# Side-chain changes in a minibinder against a Zn-ribbon OB-fold protein

The target was a Zn-ribbon domain-containing OB-fold protein from Roseobacteraceae.

Target sequence: MKRQVNLDYTLGAGWLTPWLDGLRDGKAVASTCTACDTAHFPPLRACPTCRQNTDGWRTLNGTAKVLFRTNGTDGDIAMVQFDGATNACITRADTLPEGTTRCALTTSTDDPPTPTLKAEPTP

Starting binder sequence: GEEVEIIFTGKDAELLFQLKFSEYIPGESILIALPDEPDVEVRVKEVYAEDGEIVIEAEDEKGRRYTLRIRIKKNGEVVVRLEIED

Predicted starting complex, target first:
């Protein structure tokens, strides 16, 4: 059996404002759960461990491990985990060279902003 | 089985996708929340990437299999295809 769910509406920033402002500045602003000592990027309203509301914001270093990456004819995609975050971020990888294993958040110029990745500079 | 295709469109498509999929924890359990249905917690068995998709294979506590295929298009549209076997 097949069915389709379409999601198309305009988000108000509200609670997400710190995250969106961070994306515009190339900063990995994560939601936090003090009780579990965890940080989440992308942000979570509810802590996945204890299910209580997250209670703050923390700026992570902005570096991440590339867990999976693939090229596609209609777009490249990656799953990355930001250092200091317990969850994963699935986002476009068009800006990541093939074979990249570490990346960093860079300034988003999109409207609205989205996580934008670049290869982590080598020393 | 059942196939559900979740399509995020419009100006905020990628943001909405990020919010809906920020609850996933790699290598652990994920919660599948569909409109008008009870939430289902599933355990991730395998994650891989191929052909422009991130693929997550999982099972619920009864051994029912769930496959999520995630594609982000250059035009900003995000497609999540959920296949439920059994």
């Amino acid at each position: 059996m097949k069915r389709q769910v379409n999601l198309d509406y305009t988000l108000g920033a509200g609670w997400l404002t710190p995250w969106l402002d961070g994306l515009r500045d190339g900063k990995a602003v994560a939601s936090t759960c003090t009780a579990c000592d965890t940080a989440h990027f992308p942000p979570l309203r509810a802590c996945p461990t204890c299910r209580q509301n997250t209670d703050g914001w923390r700026t992570l270093n902005g570096t991440a491990k590339v867990l999976f990456r693939t090229n596609g004819t209609d777009g490249d995609i990656a799953m990355v985990q930001f250092d200091g975050a317990t969850n994963a971020c699935i986002t476009r990888a068009d800006t990541l060279p093939e074979g990249t294993t570490r990346c960093a958040l860079t300034t988003s110029t999109d409207d609205p902003p989205t996580p934008t990745l670049k290869a982590e500079p080598t020393p | 089985g059942e196939e559900v295709e979740i399509i995020f469109t419009g100006k905020d498509a990628e943001l909405l996708f990020q919010l809906k999929f920020s609850e996933y924890i790699p290598g652990e359990s994920i919660l599948i929340a569909l409109p008008d249905e009870p939430d289902v917690e599933v355990r991730v068995k395998e994650v891989y990437a191929e052909d422009g998709e991130i693929v997550i294979e999982a099972e619920d506590e009864k051994g029912r299999r769930y496959t999520l295929r995630i594609r982000i298009k250059k035009n900003g549209e995000v497609v999540v295809r959920l296949e439920i076997e059994d």

All structures and binding outcomes here were predicted by computation rather than measured.

## Histidine in place of Val47

With histidine in place of the binder's Val47, predicted binding went sharply down from the starting design. Both side chains lay against target Phe68 and Met79. A larger, polar ring probably suited that greasy surface less well than compact valine.

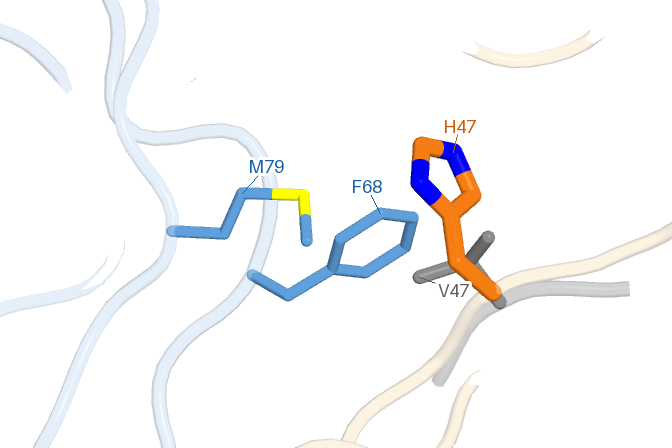
Binder Val47 (gray) changed to histidine (orange), with target Phe68 and Met79 (blue). Only one of the repeated predictions is pictured each time, with dashes for its possible hydrogen bonds; only those that persist from model to model count as bonds in the text.

## Isoleucine in place of Ala49

Putting isoleucine in place of Ala49 cost the starting design much of its predicted affinity. This third-strand position still met target Phe68, Arg69 and Thr70, but contacts with target Leu11, Pro42 and Leu44 were lost elsewhere. Branching so near the backbone may have shifted how the binder sat.

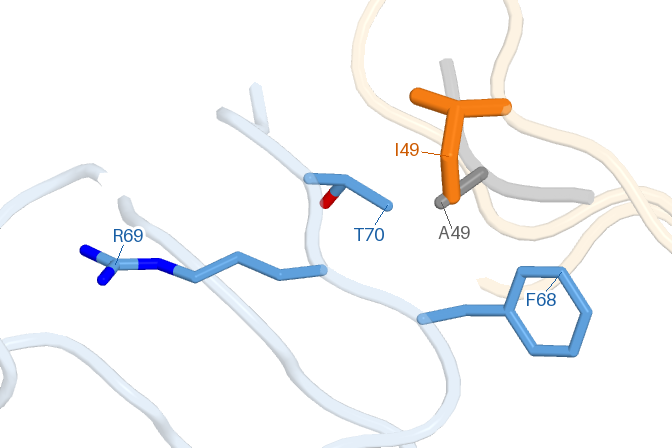
Isoleucine in place of Ala49, beside target Phe68, Arg69 and Thr70.

## Asparagine in place of Glu5

Asparagine in place of Glu5 was favorable in the prediction, and this design became the current lead. The binder's first strand kept its backbone pairing with target Arg3 and Val5, while a hydrogen bond to target Gln4 gave way to simple packing. Those contacts did not explain the gain.

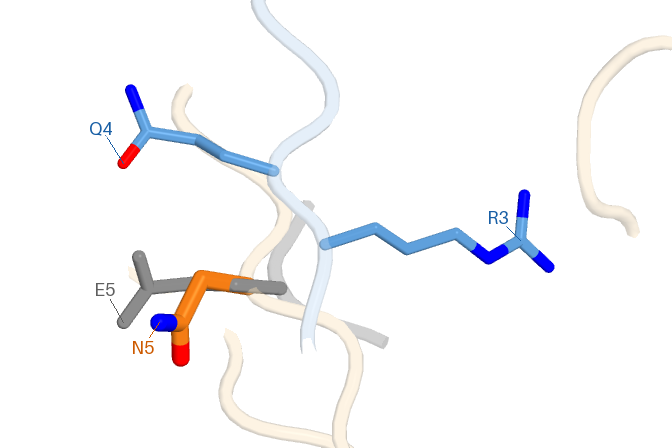
Asparagine in place of Glu5, with target Arg3 and Gln4.

## Tyrosine in place of Phe17

For tyrosine in place of Phe17, modelled binding fell far below the current lead. Either ring reached from the binder's helix to target Ile90. The added hydroxyl may have been costly to bury in such nonpolar surroundings.

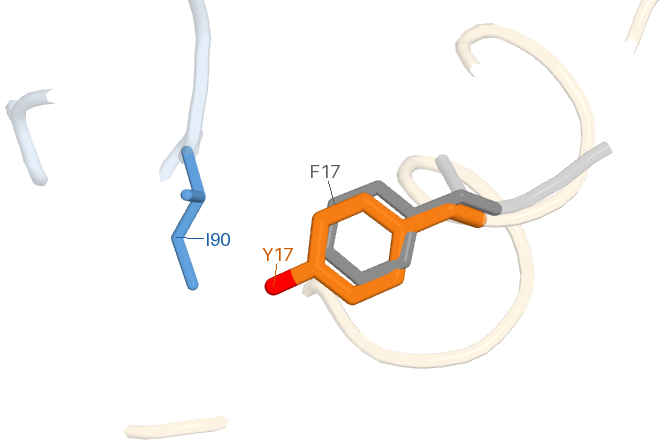
Tyrosine in place of Phe17, next to target Ile90.

## Leucine in place of Glu14

With leucine in place of Glu14, the binder gained predicted affinity, and the change joined Asn5 in the current lead. Leucine gave up glutamate's salt bridge to target Arg92 but stayed against Thr114. Along the helix, binder Leu15 also reached Thr114, and binder Gln18 gained a hydrogen bond to target Thr91. A better-seated helix perhaps outweighed the lost charge pair.

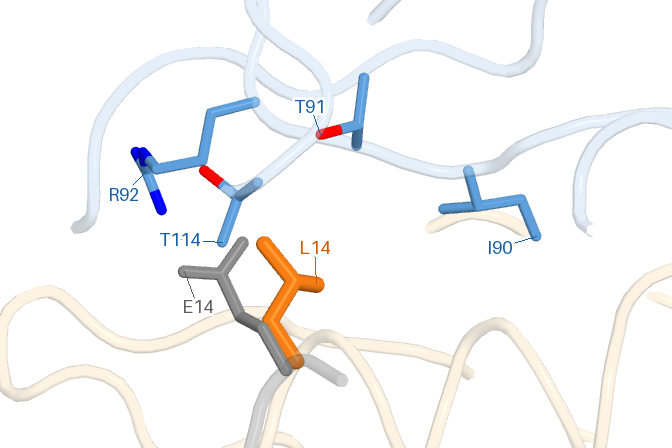
Leucine in place of Glu14, with target Ile90, Thr91, Arg92 and Thr114.

## Asparagine in place of Val4

Asparagine in place of Val4 was computed to be unfavorable. Valine had rested against target Arg3, whereas asparagine hydrogen-bonded to it. The new bond probably failed to repay the loss of valine's packing and its strong preference for a strand.

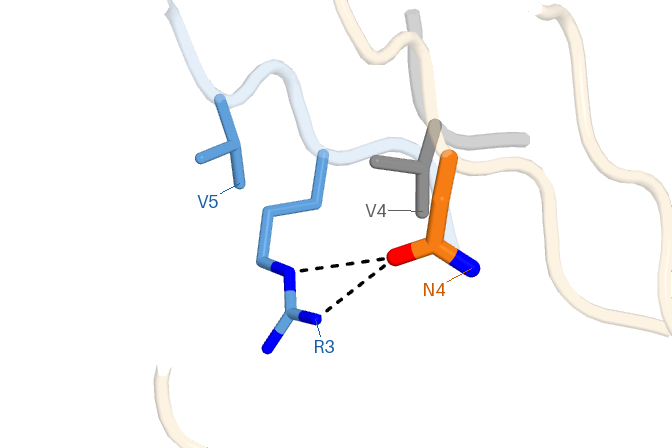
Asparagine in place of Val4, near target Arg3 and Val5.

## Glutamate in place of Asn5

With glutamate back in place of Asn5, predicted binding was essentially flat, so asparagine stayed. The hydrogen bond to target Gln4 returned and the backbone pairing held. Asparagine's earlier advantage was not evident now that Leu14 was present, so it may have depended on context.

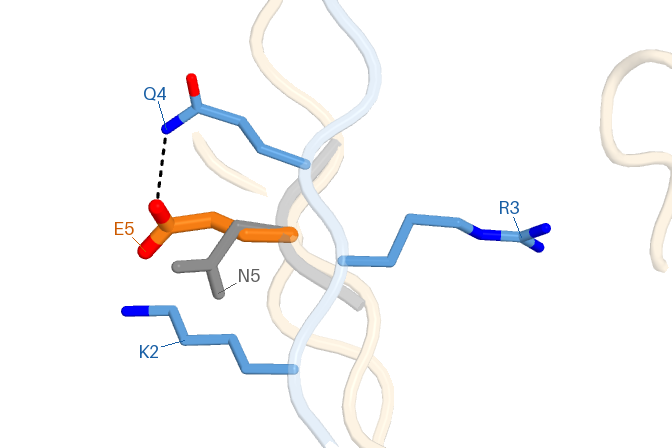
Glutamate in place of Asn5, with target Lys2, Arg3 and Gln4.

## Histidine in place of Gly52

Histidine in place of Gly52 brought a loss of predicted affinity. The glycine backbone had hydrogen-bonded to target Thr70 and Asn71; histidine lost those bonds and only grazed the surface. This binder loop probably relied on glycine's small size or conformational freedom to approach closely.

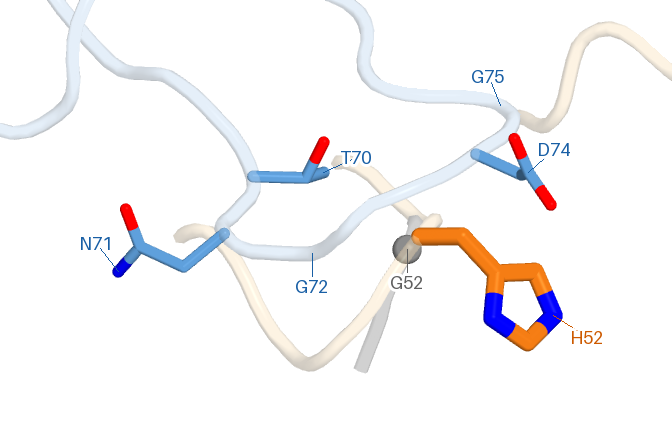
Histidine in place of Gly52, near target Thr70, Asn71, Asp74 and Gly75.

## Asparagine in place of Asp12

Asparagine in place of Asp12 had no clear effect on modelled binding and was not kept. The loop residue still touched target Leu11 but no longer hydrogen-bonded to its backbone. Either that bond mattered little, or shifts elsewhere, including a salt bridge from binder Glu23 to target Arg51, compensated.

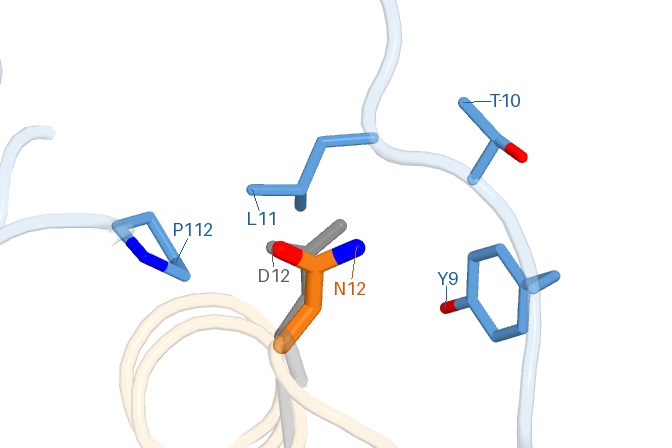
Asparagine in place of Asp12, with target Tyr9, Thr10, Leu11 and Pro112.

## Isoleucine in place of Tyr24

With isoleucine in place of Tyr24, predicted binding went up, and the change was carried into the current lead. Tyrosine had only brushed target Met79 and Ile90. Isoleucine settled against both and against target Ala88, with which it also made a backbone hydrogen bond. The smaller aliphatic group apparently fitted this hydrophobic patch more closely.

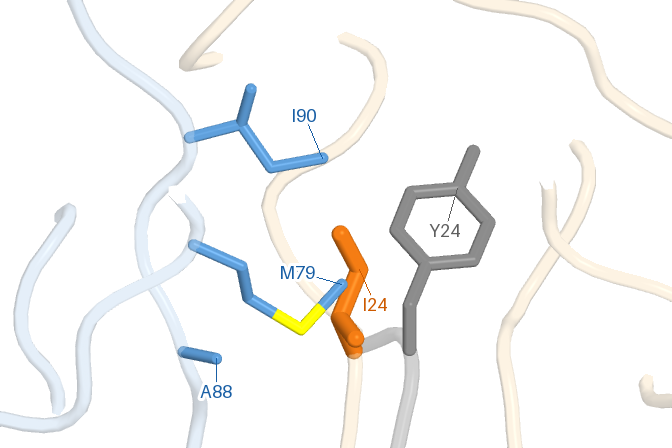
Isoleucine in place of Tyr24, beside target Met79, Ala88 and Ile90.

## Tyrosine in place of Leu15

Tyrosine in place of Leu15 neither gained nor lost appreciable predicted affinity, and leucine remained. Both sat among target Leu11, Trp19, Leu20 and Pro112. Tyrosine added contact with target Leu16 and a hydrogen bond to the Gly12 backbone but let go of Thr114, seemingly an even trade.

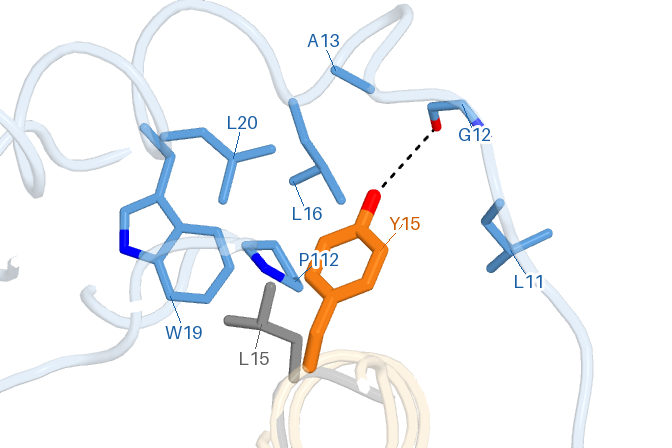
Tyrosine in place of Leu15, among target Leu11, Gly12, Leu16, Trp19, Leu20 and Pro112.

## Leucine in place of Lys74

Leucine in place of Lys74 was neutral in the prediction, leaving the current lead unchanged. Lysine's hydrogen bond to the target Thr73 backbone disappeared, while packing and a backbone hydrogen bond to target Asp74 survived. The amino group therefore seemed dispensable.

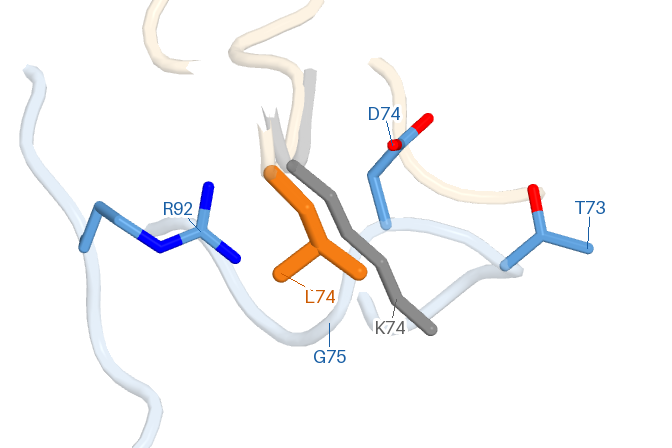
Leucine in place of Lys74, with target Thr73, Asp74, Gly75 and Arg92.

## Tyrosine in place of Glu3

For tyrosine in place of Glu3, computed binding stayed about level, and glutamate was retained. Each lay alongside target Lys2 and paired with Met1 and Arg3 through the backbone, which probably explained why such different side chains were interchangeable.

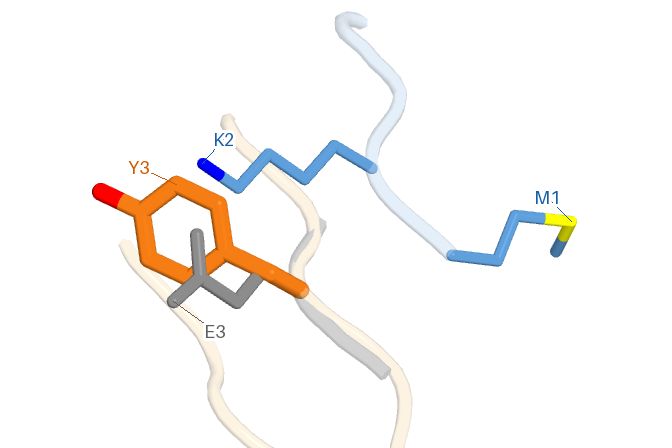
Tyrosine in place of Glu3, beside target Met1 and Lys2.

## Aspartate in place of Gly1

Aspartate in place of Gly1 left predicted affinity much as it was and was not adopted. The binder's first residue kept its backbone hydrogen bond with target Met1, and the added carboxylate found no partner on the target.

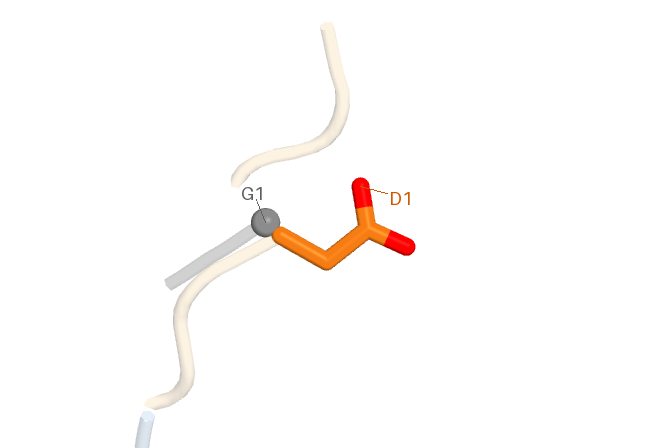
Aspartate in place of the binder's Gly1, with no target residue near enough to show.

## Histidine in place of Asn5

Histidine in place of Asn5 made no real difference to modelled binding, so asparagine again stayed. Backbone pairing with target Arg3 and Val5 and contact with Gln4 all persisted, suggesting that the main chain did most of the work here.

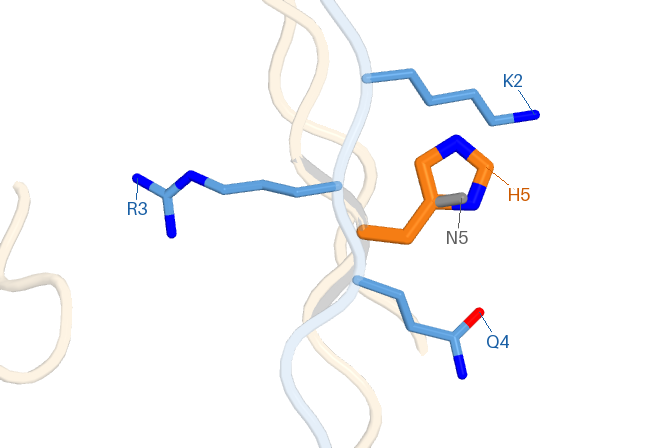
Histidine in place of Asn5, with target Lys2, Arg3 and Gln4.

## Glutamate in place of Ala49

With glutamate in place of Ala49, predicted binding was about flat, and alanine was kept. Glutamate preserved the contacts with target Phe68, Arg69 and Thr70 and added a hydrogen bond to the Arg69 backbone, though binder Asp51 lost its bond to Thr70. Tolerance of this longer, flexible residue suggested that isoleucine's trouble had been shape more than size.

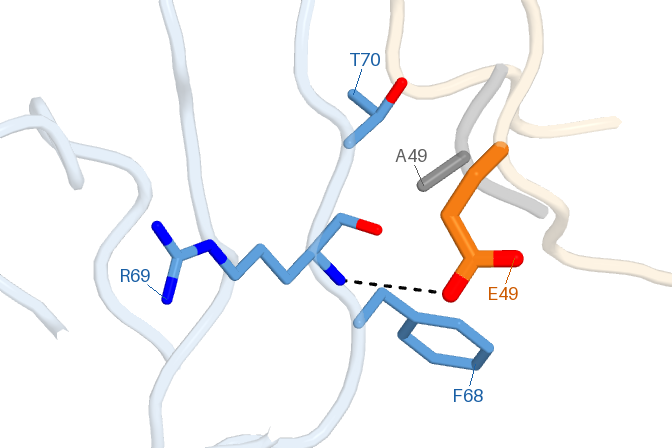
Glutamate in place of Ala49, beside target Phe68, Arg69 and Thr70.

## Leucine in place of Ile25

Leucine in place of Ile25 produced a gain in predicted affinity, and this design became the current lead. Isoleucine had touched target Pro48, Thr86 and Asn87; leucine kept Asn87 and reached Met79 and Ala88 instead. Moving the branch one carbon outward probably let it share the hydrophobic patch used by binder Ile24.

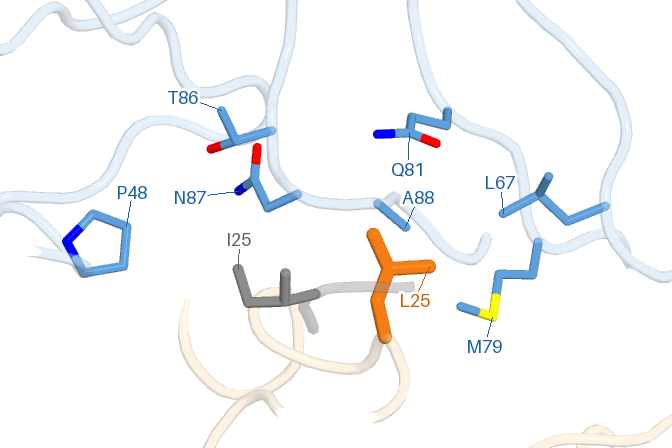
Leucine in place of Ile25, with target Pro48, Met79, Thr86, Asn87 and Ala88.

## Tyrosine in place of Ile54

Tyrosine in place of Ile54 was strongly unfavorable in the prediction. Isoleucine, on the fourth strand, had nestled among target Phe68, Ile77, Met79 and Ile90. Tyrosine kept those neighbors and added hydrogen bonds to the target backbone, but binder Leu25 lost its hold on target Met79 and Asn87. The large ring likely crowded an already filled site.

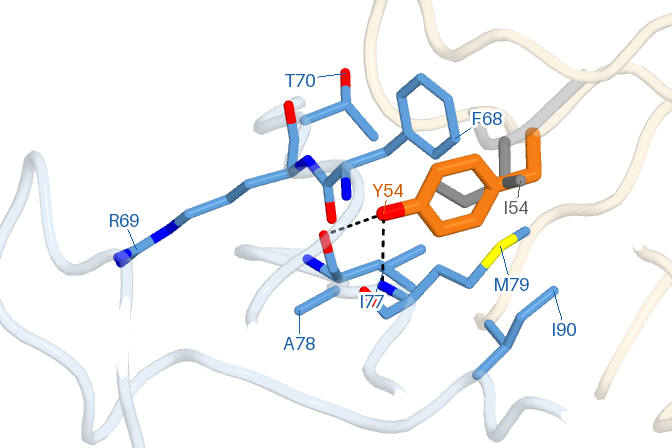
Tyrosine in place of Ile54, among target Phe68, Arg69, Ile77, Met79 and Ile90.

## Lysine in place of Glu37

With lysine in place of Glu37, predicted binding hardly moved, and the current lead stood. The salt bridge to target Arg3 vanished, and lysine made no lasting contact with the target. That charge pair apparently contributed little.

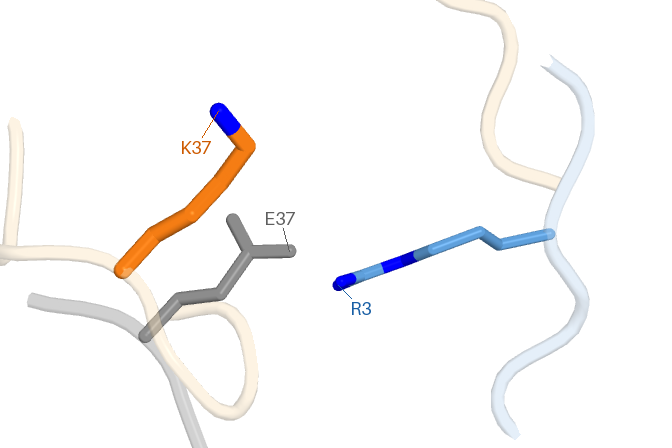
Lysine in place of Glu37, with target Arg3.

## The final design

The best design carried asparagine in place of Glu5, leucine in place of Glu14, isoleucine in place of Tyr24 and leucine in place of Ile25. Its predicted binding was far better than that of the starting design, and its interface was modelled with confidence.

Final binder sequence: GEEVNIIFTGKDALLLFQLKFSEILPGESILIALPDEPDVEVRVKEVYAEDGEIVIEAEDEKGRRYTLRIRIKKNGEVVVRLEIED

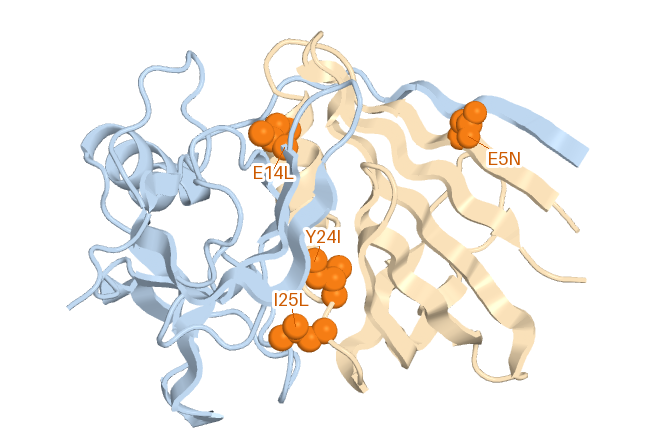
The final complex, with the target pale blue, the binder pale orange and the changed side chains as orange spheres.

## What the predictions favored

The predictions favored a binder whose first strand paired, backbone to backbone, with target Met1 through Leu7. Binder positions 1, 3 and 5 accepted different side chains, whereas position 4 preferred valine to asparagine.

On the binder's helix, they favored leucine at 14 against target Thr114, leucine or tyrosine at 15 beside target Trp19, and phenylalanine at 17 against target Ile90. The target's hydrophobic surface around Phe68, Met79, Ala88 and Ile90 was best served by moderately sized aliphatic residues: binder Ile24, Leu25, Val47 and Ile54. Near target Thr70, binder position 49 took alanine or glutamate, and 52 did better as glycine.

The changes most worth avoiding were polar rings at binder positions 17, 47 and 54, and isoleucine at 49. The charges at binder positions 12, 14, 37 and 74 were individually expendable, and extra hydrogen bonds did not by themselves improve predicted binding. Close nonpolar fit with intact backbone pairing appeared to be the better guide.